This exercise concerns a small helical binder aimed at ADP compounds hydrolase NudE from Gammaproteobacteria bacterium.

Target: MTLTPEILSVTSVARSRLFHIEQVDLRFNNGTEVQFERLQSDSAGSVLIVPVEGDELVLIREYAVGTERYELSFPKGNIDTGEEPHVAACRELQEEIGMASSNIRLLRRIIVSPAYVNRPIWILLATDLSVDPLPGDEPEELEQLRWPVNRMWELLEREDFCDGVNQLALYALGHVMKVLPY
Starting binder: GRGRTAADDRAFERLAEAIRERRDEVRAELEEAEENGEGLTEEEREDYERQIEEAEYMIDALEDFLAQ

In silico complex, binder last:
């Protein structure tokens, strides 16, 4: 059986400036009916970019309101309406670390929590970097951190490198390079 | 698969070379510290040695990848 459950109804539960919760009533093929909740999603998604300059990864430190801490992260941002992921990645690099890339490669396309939200993330490797800044719209300037690629797995030991997508990006880079954590 | 391009190969070749240069610099720093009698702690020596080992592992992996 390849039929998906029947969607009986979708209703709005709550809406804020950033979040919209929907209730989805389903009937499974065995007749079971359930009510699930999901976040309404923007189909454009976001990018997370692993920049490599010389033998260094380039990261940023940004305040995360959810953890109330400054977290270490690869550059990231939303894809604008009508914008291709590679274009978004180059723009976000220029905005957040002041560099353009002439070689952007997809490492992995993922969805973090498909049970609750359909929001794709393109994880991209950026090489061949050059200084070419664009104005950012962040509330403060972002601190950059340079990290040697040959010590990449030590990032997993840092408490401020806690975001799951960032950790997956590190593993995705290691996979492409055939480098295992030790 | 996955669209490995000539640009990707060149980027990884440059990465391997940059890692080799850093390894050579770390080796030189370790040798200088030992010759000057500055007295490395065991932790400091282990950190130098770990950096060299990690670089060598990564250089070998990248060279194998590029040879495919």
């Amino acid at each position: 059986m390849t039929l998906t459950p029947e969607i009986l109804s979708v209703t709005s539960v709550a809406r804020s400036r950033l979040f919209h919760i929907e209730q989805v009533d389903l009937r499974f093929n065995n007749g079971t009916e359930v009510q699930f909740e999901r976040l309404q999603s923007d189909s454009a998604g976001s990018v997370l970019i692993v920049p490599v300059e010389g033998d260094e990864l380039v990261l940023i430190r940004e305040y995360a309101v959810g953890t109330e801490r400054y977290e270490l992260s690869f550059p990231k941002g939303n894809i604008d309406t009508g914008e291709e992921p590679h274009v978004a990645a180059c723009r976000e690099l220029q905005e957040e670390i002041g560099m353009a890339s002439s070689n952007i490669r997809l490492l992995r396309r993922i969805i973090v929590s498909p049970a609750y939200v359909n929001r794709p993330i393109w994880i991209l490797l950026a090489t061949d970097l050059s200084v070419d800044p664009l104005p950012g719209d962040e509330p403060e300037e972002l601190e950059q951190l340079r990290w040697p690629v040959n010590r990449m797995w030590e990032l997993l030991e840092r408490e401020d490198f806690c975001d799951g997508v960032n950790q997956l990006a590190l593993y995705a880079l290691g996979h492409v390079m055939k480098v295992l954590p030790y | 698969g996955r669209g490995r391009t000539a640009a990707d190969d060149r980027a990884f070749e440059r990465l391997a070379e940059a890692i080799r240069e850093r390894r050579d610099e770390v080796r030189a720093e370790l040798e200088e510290a030992e010759e000057n009698g500055e007295g490395l702690t065991e932790e400091e020596r282990e950190d130098y040695e770990r950096q060299i080992e990690e670089a060598e592992y990564m250089i070998d992996a990248l060279e194998d990848f590029l040879a495919q």

The structures here are computer models, and every effect on binding is likewise a computed estimate, not a laboratory measurement.

Q: Two mutations go into the binder together, R14W and Q51M. Does the pair impair binding of this binder to the target?

A: Yes, the prediction is that binding is badly impaired, so the starting design remains the running best. R14, on the binder's first helix, forms a salt bridge with the target's D128, and Q51, on the second helix, rests against the target's R151. Both replacements are uncharged and hydrophobic. The variant's modelled pose is too uncertain to show where W14 and M51 end up. A likely factor is that tryptophan cannot replace arginine's charge opposite D128, but the two mutations are not tested apart.

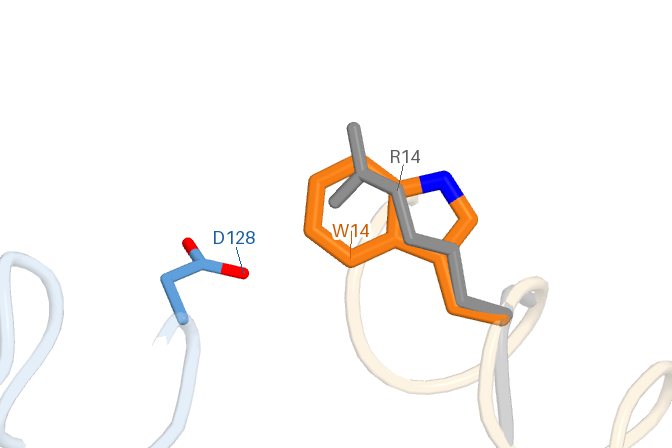
Binder mutation R14W, with the old arginine in gray, the new tryptophan in orange and the target's D128 in blue, the variant being laid onto the earlier design's pose. Dashes in these pictures mark polar contacts in a single prediction; only those that persist from model to model count as bonds in the text.

Q: I need a binder at least as good as the running best. Does the A7Y and A18Y variant clear that bar?

A: No, it is predicted to fall short. Both positions are on the first helix. A7 only grazes the target's N103, while Y7 makes a fuller contact with it. A18 sits against the target's G54 and D55, and Y18 still does. The listed contacts therefore hold or grow, and they do not explain the loss. One possibility is that two large aromatic rings fit poorly where small alanines sat, though which of them matters is unknown.

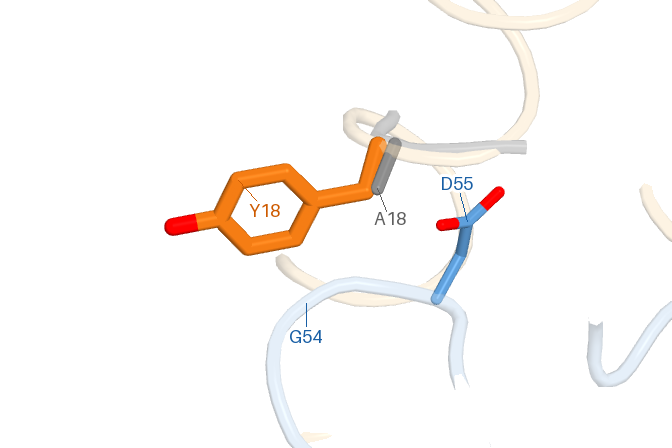
Binder mutation A18Y beside the target's G54 and D55.

Q: Kindly let me know what you would expect F12M plus R22H to do to the strength of binding, if anything.

A: Probably weaken it, according to the prediction. Both residues belong to the first helix. F12 lies against the target's L125, V176 and M177, a greasy patch. R22 packs on D55 and P148 and forms salt bridges with D55 and E56. No trustworthy pose emerges for the variant, so its new contacts cannot be read. Histidine is smaller than arginine and usually carries little positive charge, which plausibly makes it a poorer partner for two acids. The change at F12 may contribute as well.

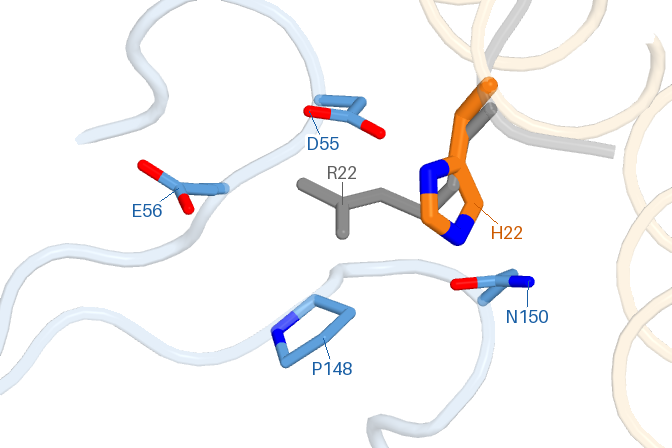
Binder mutation R22H near the target's D55, E56, P148 and N150.

Q: Does the combination of L15A and A61L impair binding of this binder to the target?

A: Yes, binding is predicted to be severely impaired. L15, on the first helix, packs against the target's D55 and V149. A61, on the second, lightly brushes M177, K178 and V179. The model gives no dependable placement for either new side chain. Cutting leucine back to alanine removes most of a hydrophobic side chain, which is a plausible cost, but the added bulk at position 61 could also do harm.

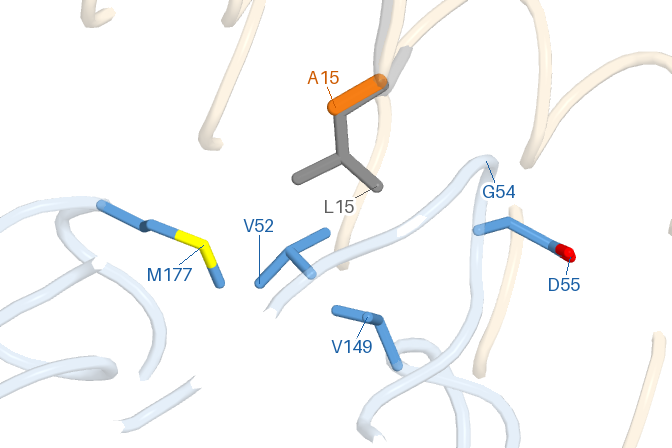
Binder mutation L15A, laid onto the earlier design's pose, with the target's V52, G54, D55, V149 and M177.

Q: I need a binder at least as good as the running best. Does the A11I and R50Y variant clear that bar?

A: No, the prediction puts it below the bar. On the first helix, A11 packs on the target's T127, whereas I11 shifts to N103. Nearby, D8 loses its hydrogen bond to N103 and F12 loses its contact with L125. On the second helix, R50 gives up a salt bridge with E154, and Y50 merely grazes that residue. There are gains too: L15 reaches M177, the backbone of Q51 hydrogen-bonds to N150, and E54 no longer sits close to the like-charged E154. The lost charge pairing at position 50 is a reasonable suspect, but the pair cannot be split.

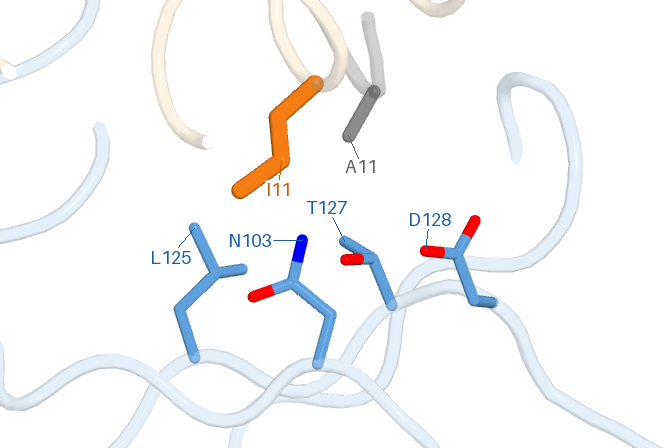
Binder mutation A11I near the target's N103, L125, T127 and D128.

Q: Kindly let me know what you would expect A18R with I19V to do to the strength of binding, if anything.

A: Probably strengthen it. The predicted gain is plain, and this variant becomes the running best. On the first helix, R18 keeps the contact that A18 had with the target's G54 and D55. V19, like I19 before it, just touches D55 and N150. Elsewhere, M58 on the second helix lets go of M152 and M177, so the gain does not come from a longer contact list. A positive side chain beside the negative D55 is a plausible help, though I19V came along and its share is unknown.

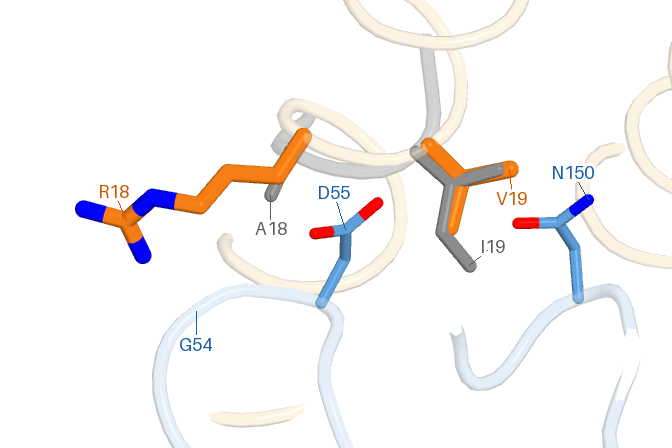
Binder mutations A18R and I19V beside the target's G54, D55 and N150.

Q: Does F12M together with A61V impair binding of this binder to the target?

A: Yes, and the predicted damage is large. F12 packs on the target's L125, V176 and M177, while M12 only skims M177. On the second helix, V61 makes firmer contact with K178 and V179 than A61 did. M58 picks up M177 as L62 drops it. More contact at position 61 evidently does not rescue the design. The thinner hydrophobic contact at position 12 may be part of the cost, but either mutation could be to blame.

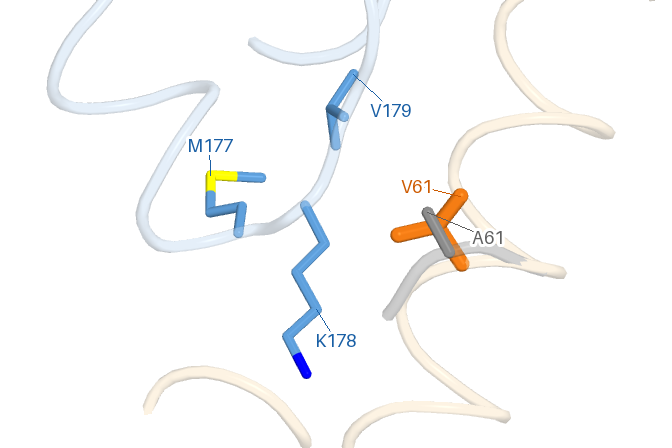
Binder mutation A61V near the target's M177, K178 and V179.

Q: I need a binder at least as good as the running best. Does the F12M and Q51E variant clear that bar?

A: Yes, it is predicted to match it, without a gain that would replace it. This time M12 keeps a real contact with the target's M177, though those with L125 and V176 are gone. On the second helix, E51 still packs on the target's R151 and adds a salt bridge with it. The new charge pairing may offset what is lost at position 12. That would fit the even result, but the pair cannot prove it.

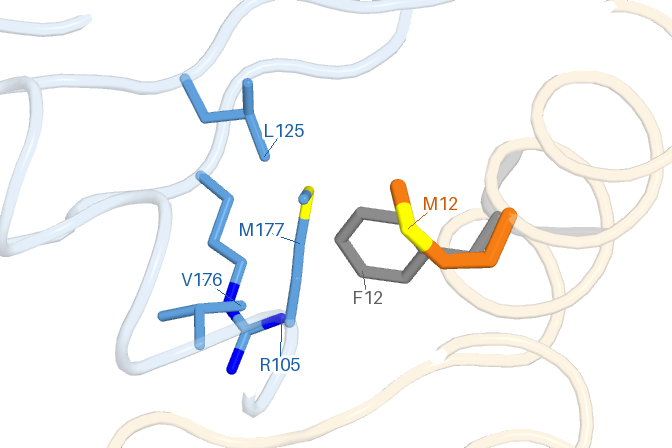
Binder mutation F12M near the target's R105, L125, V176 and M177.

Q: Kindly let me know what you would expect F12I plus R50V to do to the strength of binding, if anything.

A: Probably weaken it, the prediction says. I12 has no lasting contact with the target, where F12 touched L125, V176 and M177. On the second helix, position 50 barely meets E154 either before or after the change. Q68, near the end of the chain, gains a hydrogen bond to K178. Isoleucine is smaller than phenylalanine and not aromatic, so the emptied contact at position 12 is the likelier cause, although losing arginine's charge at position 50 is not ruled out.

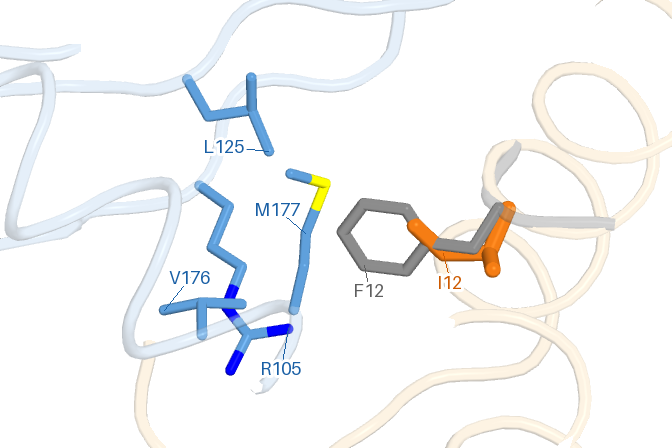
Binder mutation F12I near the target's R105, L125, V176 and M177.

Q: Does E53D, on its own, impair binding of this binder to the target?

A: No; binding is predicted to be left essentially intact, and the running best stays. E53 is on the second helix and hardly meets the target's Y182. D53 does not meet the target at all. Aspartate keeps the negative charge and is only slightly shorter, so little should change at a position with so little contact.

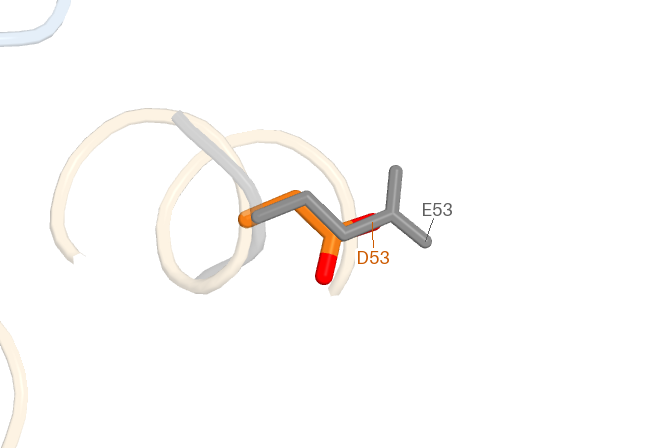
Binder mutation E53D, with no target residue close enough to be drawn.

Q: I need a binder at least as good as the running best. Does the F65L variant clear that bar?

A: Yes, and it is predicted to surpass it, so F65L is carried forward. It is a single change, which makes the credit clear. Late in the second helix, F65 packs on the target's K178, and L65 keeps that contact while adding M177. V19 also settles against N150, while D47 comes near the like-charged E154, which is no obvious benefit. Leucine is hydrophobic without a rigid ring, and that probably suits the neighboring methionine.

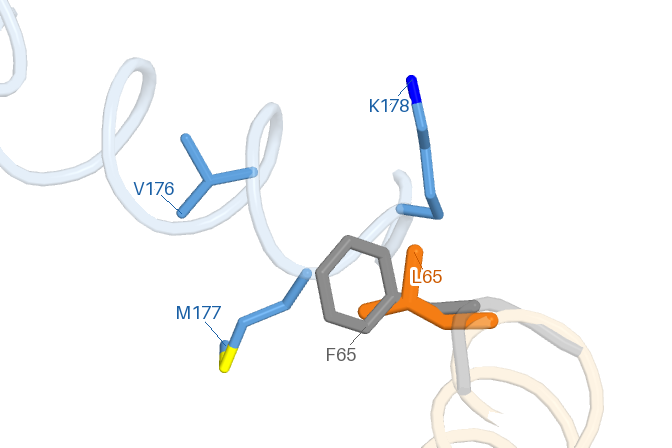
Binder mutation F65L near the target's V176, M177 and K178.

Q: Kindly let me know what you would expect R22K to do to the strength of binding, if anything.

A: Probably weaken it, and by a large margin in the prediction. With only one mutation, the effect belongs to position 22. R22 packs on D55 and P148 and pairs with the acids D55 and E56, while K22 just brushes D55. On the second helix, E54 loses its contact with E154 and A55 its contact with N150, though M58 gains M177. Lysine is also positive, so charge alone seems not to be enough; arginine's larger charged group probably matters.

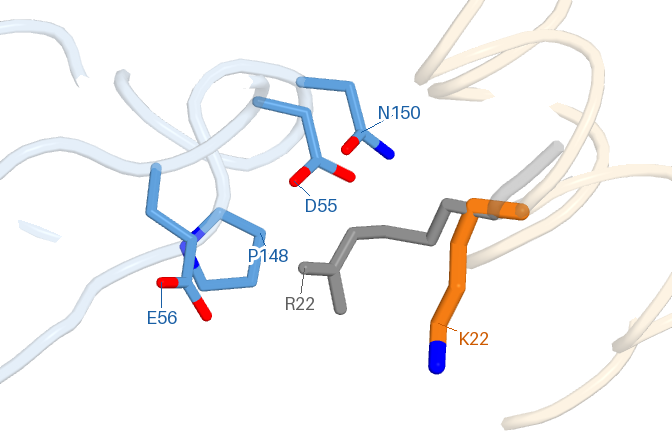
Binder mutation R22K near the target's D55, E56, P148 and N150.

Q: Does the pair Q51D and E54S impair binding of this binder to the target?

A: No, it is predicted to improve binding, and the variant becomes the running best. Both positions are on the second helix. Q51 packs on the target's R151. D51 forms a salt bridge with R151, and both its side chain and its backbone hydrogen-bond to N150. E54 sits close to E154, which carries the same charge. S54 instead packs on N150 and hydrogen-bonds to both its side chain and its backbone. Some contacts go: V19 leaves N150, R50 leaves E154, and R50 now lies near the like-charged R151. Better-matched charge and polarity probably explain the gain, shared in unknown proportion.

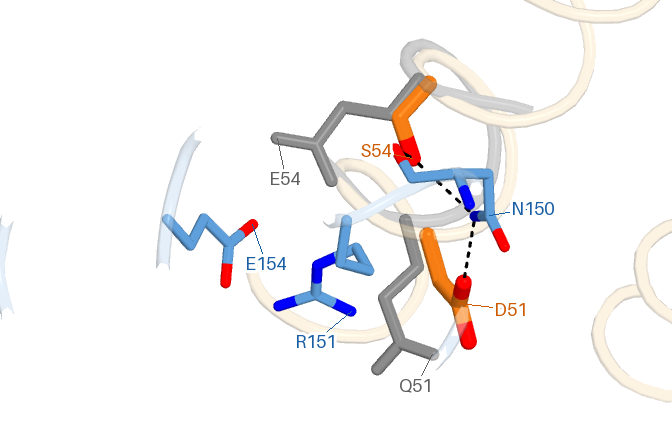
Binder mutations E54S and Q51D near the target's N150, R151 and E154.

Q: I need a binder at least as good as the running best. Does the R22L and D47Q variant clear that bar?

A: No, it is predicted to fall far short. In the running best, R22 packs on the target's P148, whereas L22 only grazes D55 and N150. D47, on the second helix, forms a salt bridge with R151 that Q47 reduces to a faint touch. D51 also loses its hydrogen bonds to N150. M58 does gain M177, and R50 moves away from R151. Both mutations remove a charge in a region where the target is charged, a plausible shared cause that cannot be divided between them.

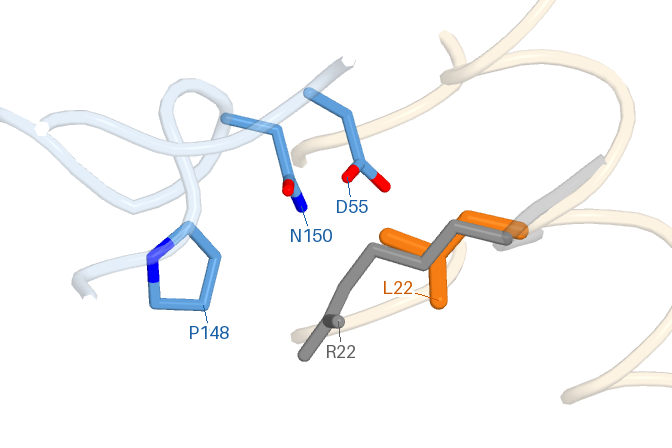
Binder mutation R22L near the target's D55, P148 and N150.

Q: Kindly let me know what you would expect N36S plus E53D to do to the strength of binding, if anything.

A: Probably nothing; the prediction is about level, and the running best is unchanged. N36, at the far end of the first helix, and E53, on the second, have no steady contact with the target, and neither do S36 and D53. Small polar changes away from the interface would be expected to matter little.

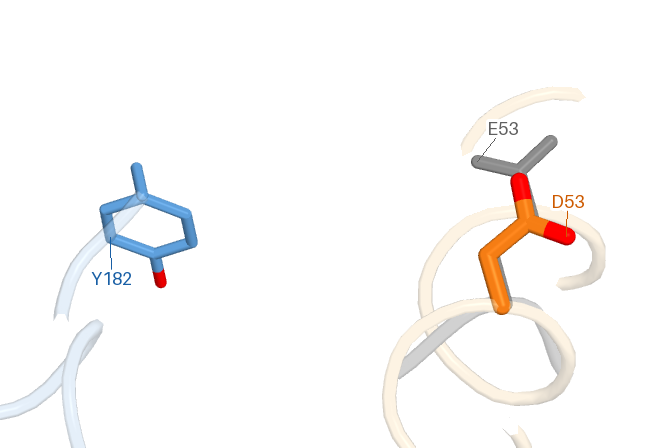
Binder mutation E53D, with the target's Y182.

Q: Does L65R combined with Q68R impair binding of this binder to the target?

A: Yes, binding is predicted to be impaired. R65 still packs on the target's M177 and K178, and its side chain gains a hydrogen bond to the backbone of V176. R68 loses the slight touch that Q68 had on K178. On the first helix, D8 loses its hydrogen bond to N103, F12 gains V176, and R2 comes near the like-charged R108. Placing more positive charge around K178 is a plausible drawback, outweighing the new hydrogen bond, but the two arginines are not separated.

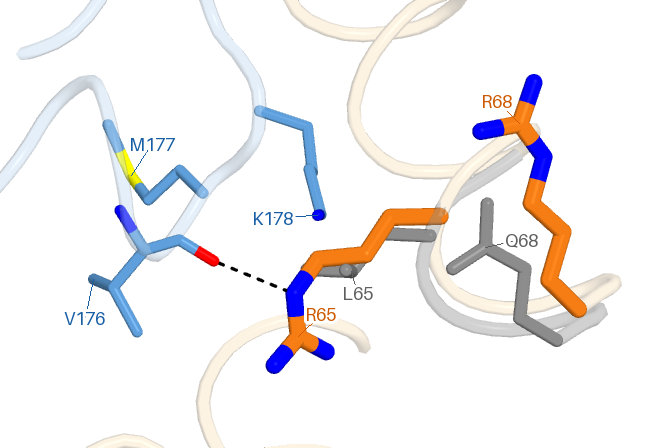
Binder mutations L65R and Q68R near the target's V176, M177 and K178.

Q: Which design is the overall best, and what does it carry?

A: It is the one with A18R, I19V, F65L, Q51D and E54S, predicted to be far better than the start.

Final binder: GRGRTAADDRAFERLAERVRERRDEVRAELEEAEENGEGLTEEEREDYERDIESAEYMIDALEDLLAQ

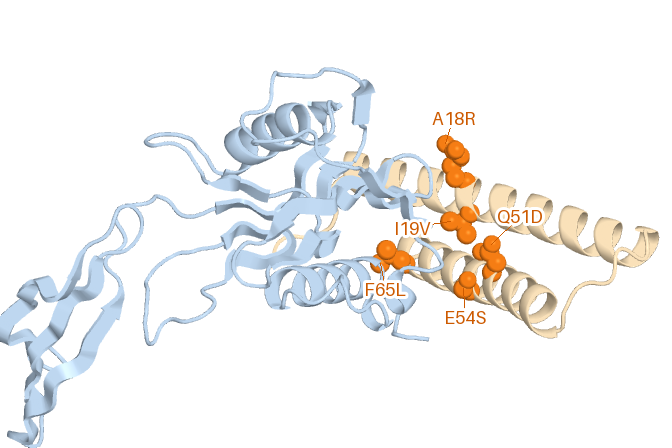
The whole final complex, with the target in pale blue, the binder in pale orange and the side chains that differ from the start as orange spheres.

Q: What does this target want from a binder?

A: The predictions favor two helices that combine a greasy contact with well-matched charges. Around the target's M177, they favor hydrophobic side chains. Leucine at 65 is the clearest case, since it beats phenylalanine alone. Phenylalanine at 12 looks worth keeping: isoleucine appears only in a weaker pair, and methionine holds level only alongside Q51E. L15 also seems useful, though its loss was tested only with A61L.

Near D55 and E56, arginine at 22 is the firmest requirement. Lysine alone costs a great deal, and histidine and leucine both appear in losing pairs. Arginine at 18 is a promising companion, with its credit shared with I19V.

Facing N150 and R151, the predictions favor short polar or acidic side chains: aspartate at 51 and serine at 54, proven only as a pair. D47 fits the same pattern through its salt bridge with R151. D8, which meets N103 and R105, was never changed, so its value is inferred from contacts alone.

What to avoid is losing charge opposite the target's charged residues, adding positive charge beside K178, and assuming that more contacts mean better binding. Positions 36 and 53 seem free to vary, at least for the small changes tried.